Client: The target is an N-acetyltransferase from Nitrososphaerota, possibly just one domain of the protein, and the binder is a nanobody.

The target sequence is: MKNDEIFVKLRSVKKSDCIFLYDLLKERDPRANISHKKMPSFAQHVKFVMSKPYSKWYIIETFKNAVGSIYLTKDNEIGIFIKKDLHGKGIASLAINLLMKKHPRFRYLANVNPKNKKSIQFFKNQKFHLIQHTYELEK

The starting nanobody is: QVQLQESGGGLVQAGGSLRLSCAASGSIASNDIVGWYRQAPGKQREFVAISLLTIKDYAGSVKGRFTISRDNAKNTVYLQMNSLEPEDTAVYYCNVLTDDADYWGQGTQVTVSA

Predicted complex (target, then binder):
């Protein structure tokens, strides 16, 4: 009789997830963004979700509750976001391992803002290596 | 298979009000996305208002003047338009986005005279 095991599922994003994904985006530290983007309007967000922008896009669930989002782009780039109050519980680790099991690739990439120290450490713990720096010039 | 029919358009003087209605032939689920768009002569269709559950969003040009709402028991979506300006003259289209499909009405003309 064990009750301390975290069980994680991945299910495909649907239109009905637009609010959850928007709320998740609102929680995100601006330093987590790779592009210099402002918070989109809800209408812009809905248009983005419905465009099916990623090769694979999943809601991360525990016990039927949505707790985060994970995606894989056409270029094998992984993005992952967990609800703030659920950080530090190993959910992101479980989710990325499930994603890689479902979608084996020769390599995976992650684009991480250099100010996002938590994500940097997470991907290092997942054995990712730094391969490039991207520098921006805004005029 | 949802069919949408807008009504409530017409001619109104600047500063006036209109309420548009959009009747759906089938059930609108509470988590369906509803919206209003408009198209002025010679322009592309532009966003006006959108709603999902408790979230509502508006184009900047209509914020504070227009209010989207819905009555799920009547399968009807509304657009309350106040303080109308000649620049609001357009055909207004109702939109319902379900998990399966994107539905559009045929539009209702709104004309705001100076």
């Amino acid at each position: 009789m064990k009750n301390d095991e975290i069980f994680v599922k991945l299910r495909s994003v649907k239109k009905s997830d637009c609010i959850f994904l928007y709320d998740l985006l609102k929680e995100r530290d601006p330093r987590a963004n790779i592009s210099h983007k402002k918070m989109p309007s809800f209408a812009q967000h809905v248009k983005f979700v419905m465009s099916k922008p990623y090769s694979k896009w999943y809601i991360i669930e525990t016990f039927k509750n949505a707790v985060g989002s994970i995606y894989l782009t056409k270029d094998n780039e992984i993005g992952i976001f967990i609800k703030k109050d659920l950080h530090g519980k190993g959910i992101a680790s479980l989710a990325i391992n499930l994603l890689m099991k479902k979608h084996p690739r020769f390599r995976y990439l992650a684009n991480v803002n250099p100010k996002n120290k938590k994500s940097i450490q997470f991907f290092k713990n997942q054995k990712f290596h730094l391969i490039q720096h991207t520098y921006e010039l805004e005029k | 298979q949802v069919q949408l029919q807008e009504s409530g358009g017409g001619l109104v003087q600047a500063g006036g009000s209109l309420r548009l209605s959009c009747a759906a032939s089938g059930s609108i689920a509470s988590n369906d996305i509803v919206g209003w768009y408009r198209q002025a002569p010679g322009k592309q269709r532009e966003f006006v208002a959108i709603s999902l559950l408790t979230i509502k969003d508006y184009a900047g040009s209509v914020k504070g003047r227009f209010t989207i709402s819905r009555d799920n028991a009547k399968n009807t979506v509304y657009l309350q338009m106040n303080s109308l300006e000649p620049e609001d003259t357009a055909v207004y289209y109702c939109n319902v986005l379900t998990d399966d499909a994107d539905y559009w009405g045929q539009g209702t003309q709104v004309t705001v005279s100076a």

Where does it sit on the target?

Consultant: On a mostly helical patch. The target's Lys15, Ser16 and Ile19 form one side, and its Phe42, Ala43, Val46, Lys47 and Met50 the other. All structures and outcomes here are computed, not measured, with each swap's effect inferred from how a model rates the interface. Numbering runs sequentially along each chain and follows no antibody scheme. Each step is compared with the parent, the best design so far.

Client: What does glycine in place of the binder's Asp99 do?

Consultant: Asp99, in CDR3, rests against the target's Lys15 and hydrogen-bonds to its backbone. The swap scores below the parent. The model cannot place this variant reliably, so there are no new contacts to describe. Glycine probably gives up a useful polar anchor and loosens the loop.

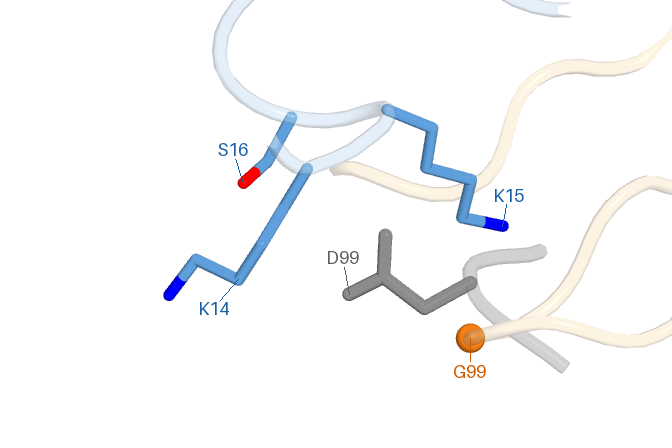
Glycine in place of Asp99 near the target's Lys14, Lys15 and Ser16, with the old side chain gray, the new one orange and target residues blue. Only one of the repeated predictions is pictured each time, with dashes for its possible hydrogen bonds; the discussion ignores those that don't recur across predictions.

Client: And serine in place of Ile33?

Consultant: This CDR1 isoleucine lies against the target's Lys15 and Val46. Serine is predicted to impair binding, and the docking becomes uncertain. A small hydroxyl side chain likely cannot fill the space that a branched hydrocarbon occupies between them.

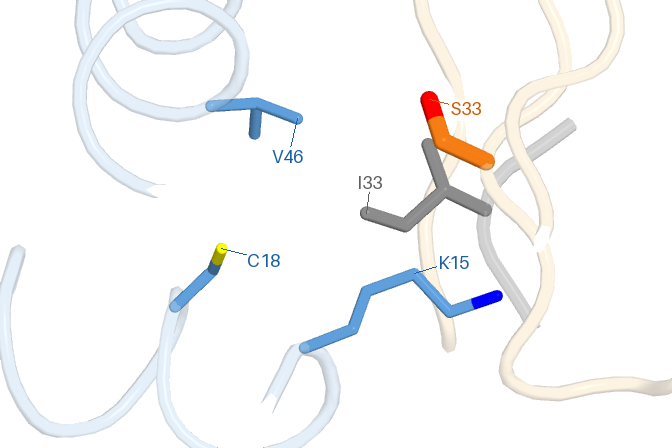
Serine in place of Ile33, with the target's Lys15, Cys18 and Val46.

Client: What about asparagine in place of Ile33?

Consultant: It replaces the same contacts with the target's Lys15 and Val46, and scores far below the parent, with no dependable binding mode. Asparagine is closer to isoleucine in size, so restoring some bulk seems not to be enough. Its amide may lack hydrogen-bond partners here.

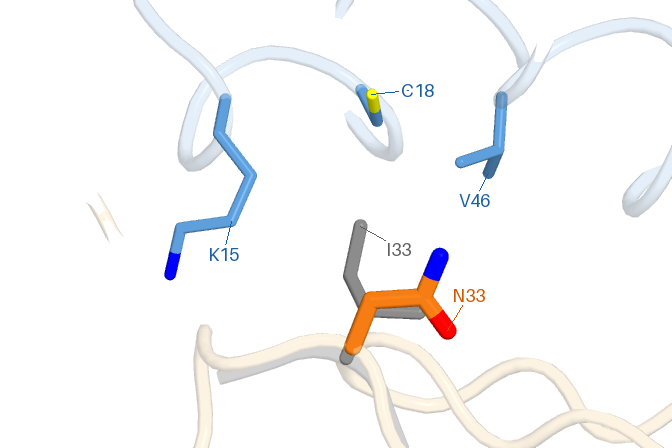
Asparagine in place of Ile33, overlaid on the parent's pose, with the target's Lys15, Cys18 and Val46.

Client: How does glutamine in place of Ile55 fare?

Consultant: Ile55, in CDR2, touches the target's Ile19 and Phe42. Predicted binding is impaired, and the variant's placement is unresolved. Those two target residues offer a greasy surface, which presumably suits a hydrocarbon better than a flexible amide.

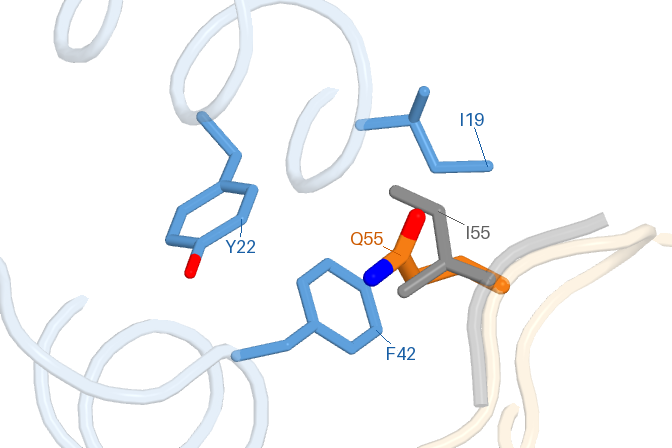
Glutamine in place of Ile55, with the target's Ile19, Tyr22 and Phe42.

Client: Suppose we put glutamate in place of Leu97.

Consultant: The binder's Leu97, in CDR3, leans on the target's Met50. Glutamate falls far below the parent and yields no trustworthy complex. A carboxylate is costly to strip of water, and a methionine would offer little in return.

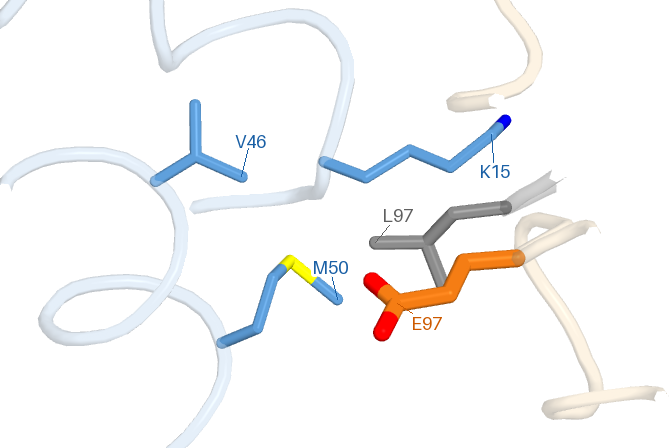
Glutamate in place of Leu97, with the target's Lys15, Val46 and Met50.

Client: What happens with aspartate in place of Asn31?

Consultant: Asn31, in CDR1, hydrogen-bonds through its backbone to the target's Lys15. This step is predicted to improve binding, and Asp31 joins the parent. It forms a salt bridge with Lys15, as the binder's neighbouring Asp32 does from the start. The likely gain is a negative charge beside the lysine with almost no change in shape.

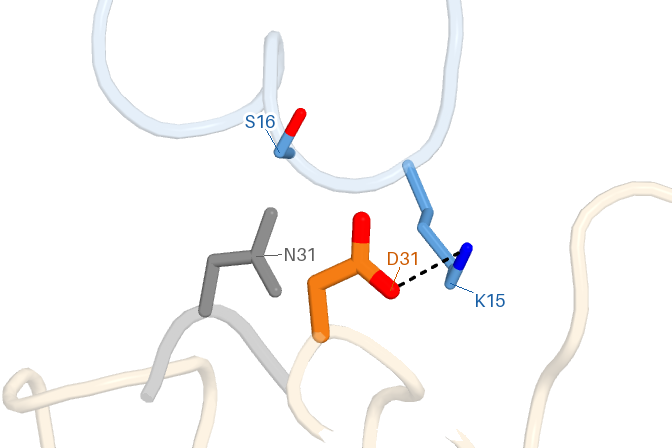
Aspartate in place of Asn31, with the target's Lys15 and Ser16.

Client: How about threonine in place of Asp57?

Consultant: In the parent, this CDR2 aspartate contacts the target's Phe42 and hydrogen-bonds to the backbone of its Ala43. The swap is predicted to impair binding severely, leaving the arrangement of the chains in doubt. A carboxylate is well suited to accepting hydrogen bonds from exposed backbone amides near the start of a helix. Threonine's shorter, neutral side chain probably cannot take over that role.

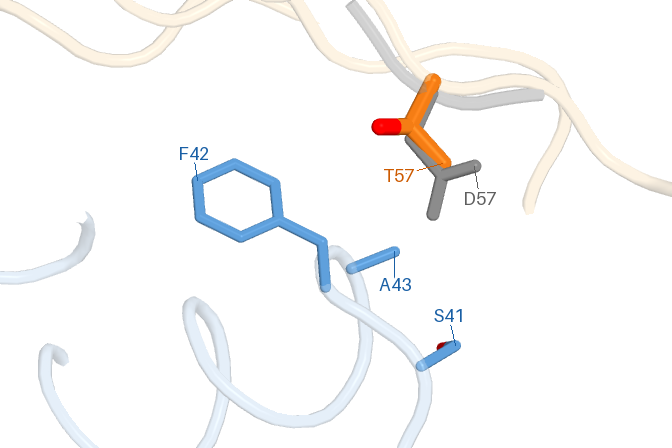
Threonine in place of Asp57, overlaid on the parent's pose, with the target's Ser41, Phe42 and Ala43.

Client: And proline in place of Leu52?

Consultant: Leu52, also in CDR2, nestles against the target's Ser16, Ile19 and Phe42. Proline scores far below the parent, and no clear docking emerges. It probably loses leucine's reach into that largely nonpolar patch, and its ring may also distort the loop.

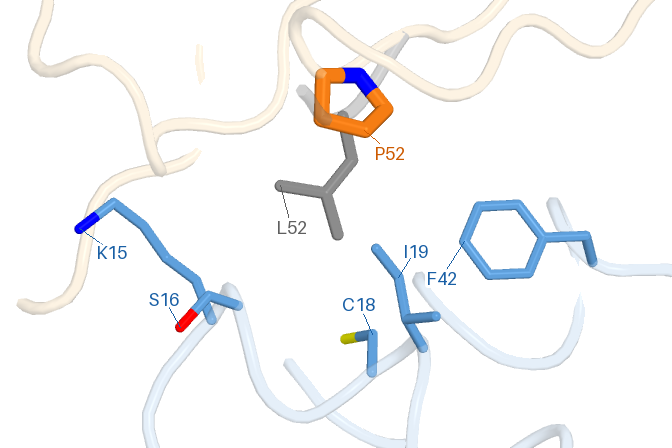
Proline in place of Leu52, overlaid on the parent's pose, with the target's Lys15, Ser16, Cys18, Ile19 and Phe42.

Client: What does arginine in place of Leu52 give?

Consultant: The leucine's partners are again the target's Ser16, Ile19 and Phe42. The result is a large predicted impairment. The nanobody docks differently, with Arg52 hydrogen-bonding to the target's Asn97 and touching both that residue and the target's Met100. The original patch seems unable to accommodate a long, charged side chain, and new contacts elsewhere do not amount to a better interface.

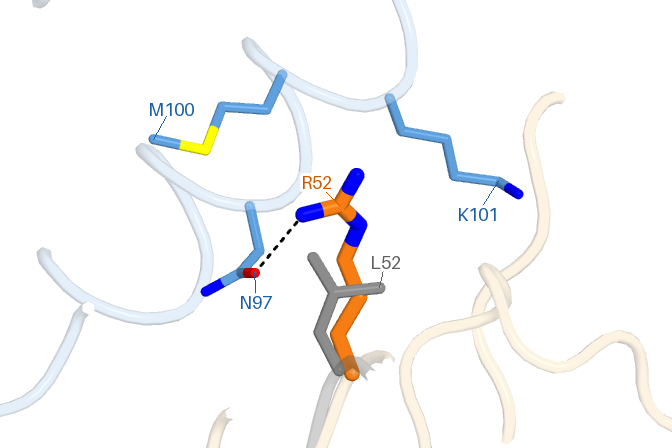
Arginine in place of Leu52, with the parent overlaid on the variant's pose and the target's Asn97, Met100 and Lys101 drawn.

Client: What about glutamate in place of Ile33?

Consultant: Ile33 now touches the target's Met50 as well as its Lys15 and Val46. Glutamate scores far below the parent, and the model settles on no reliable position. Although a lysine is close, this residue also faces valine and methionine, so the cost of burying a charge likely outweighs any attraction.

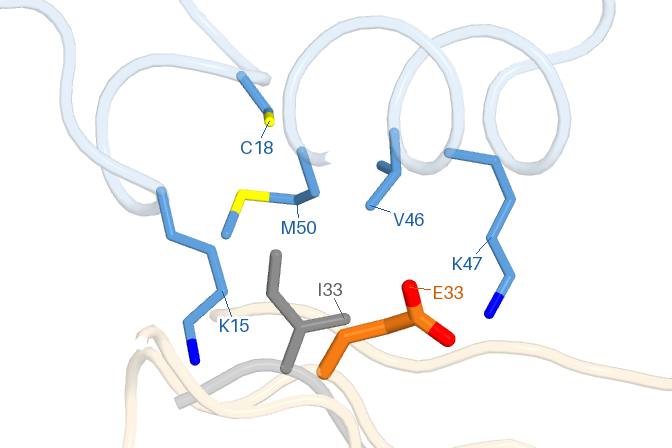
Glutamate in place of Ile33, with the target's Lys15, Cys18, Val46, Lys47 and Met50.

Client: How does glutamate in place of Asp102 do?

Consultant: Asp102, in CDR3, has no consistent contact with the target. The variant scores above the parent, so Glu102 is carried forward. The glutamate has no consistent partner at this step either, and the contacts do not explain the gain.

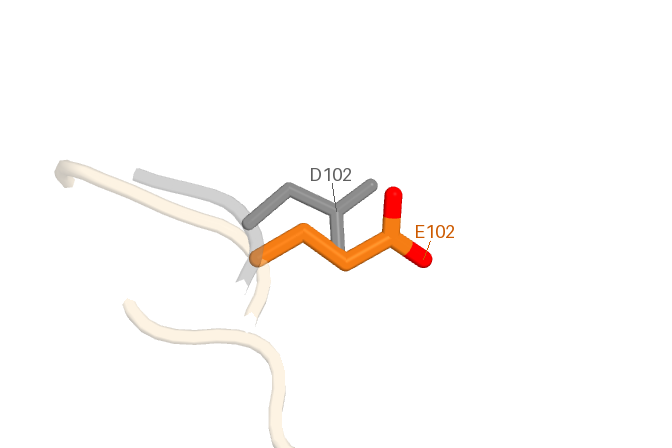
Glutamate in place of Asp102, with no target residue near enough to be drawn.

Client: And methionine in place of Leu97?

Consultant: In the current parent, Leu97 only grazes the target's Lys15, Val46 and Met50. Methionine is predicted to improve binding and is kept. It makes a fuller contact with Met50, probably because its longer, flexible chain reaches that surface while staying nonpolar.

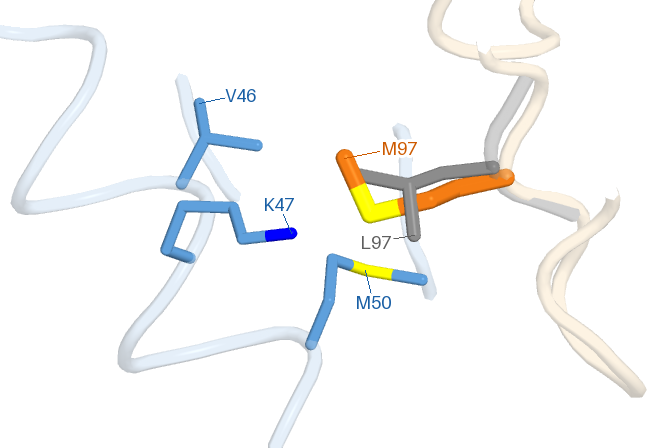
Methionine in place of Leu97, with the target's Val46, Lys47 and Met50.

Client: What of methionine in place of Ile33?

Consultant: The isoleucine still sits against the target's Lys15, Val46 and Met50. Here the swap is predicted to impair binding greatly, and the complex cannot be placed with confidence. Methionine is hydrophobic too, so polarity cannot be the whole story at this position. With serine, asparagine and glutamate also scoring below their parents, the likely requirement is isoleucine's compact, branched shape, whether to fit the target or to support CDR1.

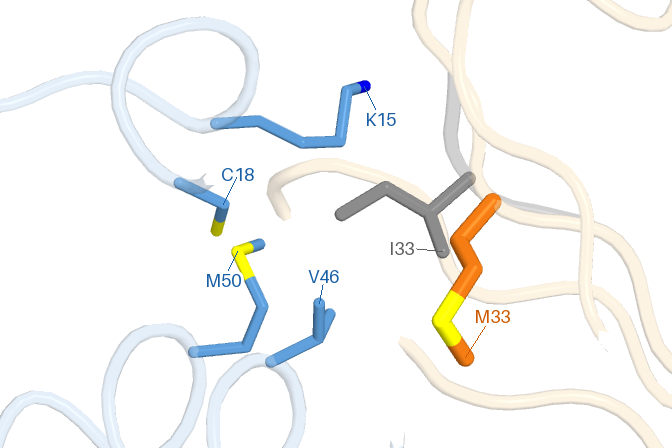
Methionine in place of Ile33, with the target's Lys15, Cys18, Val46 and Met50.

Client: What follows from glutamine in place of Asp31?

Consultant: Asp31 lies against the target's Lys15 and makes a salt bridge with it. Glutamine scores far below the parent. It touches the target's Ser16 instead, while the binder's Asp32 loses its contact and salt bridge with Lys15, and Ile33 parts from the target's Met50. The longer, neutral side chain seems to unsettle the whole loop. Since aspartate also outscores asparagine here, charge probably matters.

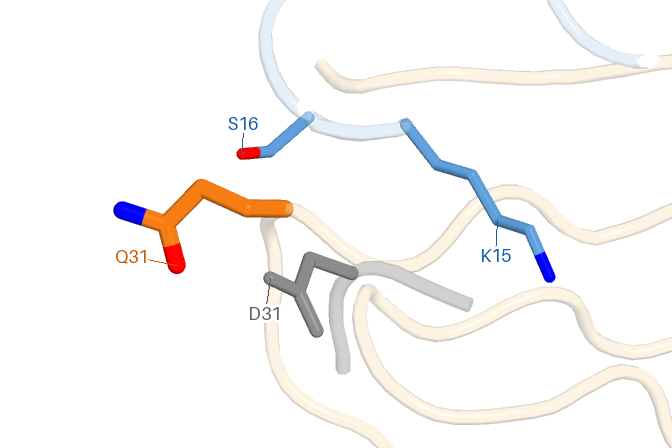
Glutamine in place of Asp31, with the target's Lys15 and Ser16.

Client: And asparagine in place of Met97?

Consultant: The binder's Met97 rests on the target's Met50. Predicted binding is sharply impaired. The new asparagine merely brushes the target's Lys15, and Asp31 loses its close packing against that lysine. A salt bridge that the parent by now shows between Glu102 and the target's Lys47 also disappears. As with glutamate here, a polar side chain seems a poor partner for Met50.

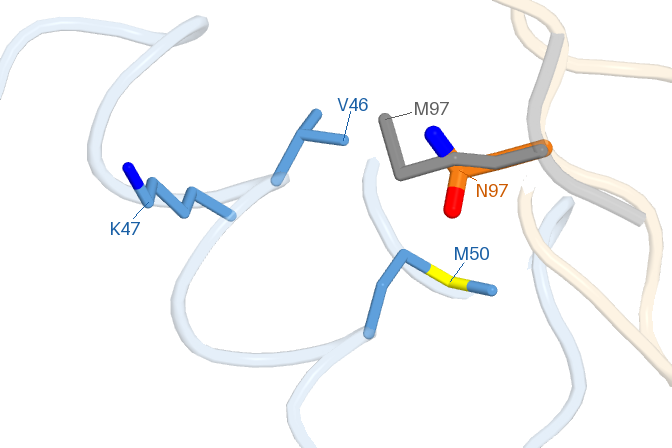
Asparagine in place of Met97, with the target's Val46, Lys47 and Met50.

Client: Which design comes out best overall?

Consultant: The one with aspartate in place of Asn31, methionine in place of Leu97 and glutamate in place of Asp102. It scores far above the starting nanobody and its interface is predicted with confidence, though whether it really binds is unknown.

Its sequence is: QVQLQESGGGLVQAGGSLRLSCAASGSIASDDIVGWYRQAPGKQREFVAISLLTIKDYAGSVKGRFTISRDNAKNTVYLQMNSLEPEDTAVYYCNVMTDDAEYWGQGTQVTVSA

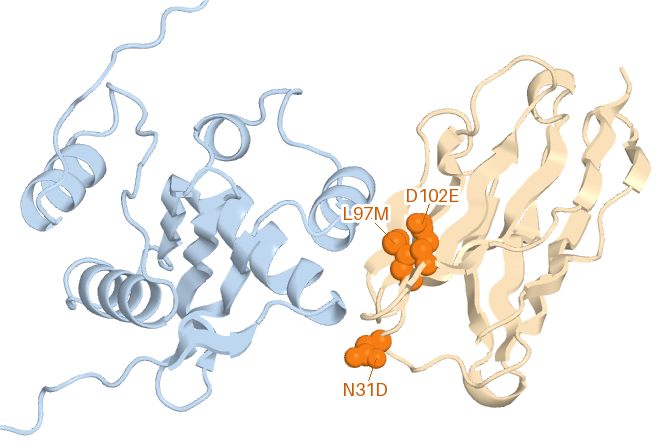
The whole final complex, with the target pale blue, the binder pale orange and the side chains that differ from the start as orange spheres.

Client: So what does this target want from a binder?

Consultant: The predictions favor a nonpolar core with acidic residues around it. The binder's Asp31, Asp32 and Asp99 all form salt bridges with the target's Lys15 in the best design, and Asp57 accepts hydrogen bonds from the backbone of the target's Phe42 and Ala43. Glu102 pairs with the target's Lys47, though its gain appears before that contact does.

In the core, they favor the binder's Leu52 and Ile55 against the target's Ile19 and Phe42, a long nonpolar Met97 against its Met50, and a branched Ile33 against its Lys15, Val46 and Met50. The binder's Phe47, Ile50 and Leu53 add nonpolar contacts, but no swap tests them.

They disfavor polar or charged side chains at binder positions 33, 52, 55 and 97, proline at 52, and removing the carboxylates at 31, 57 and 99. At position 33 even methionine is disfavored, so shape appears to matter as much as hydrophobicity.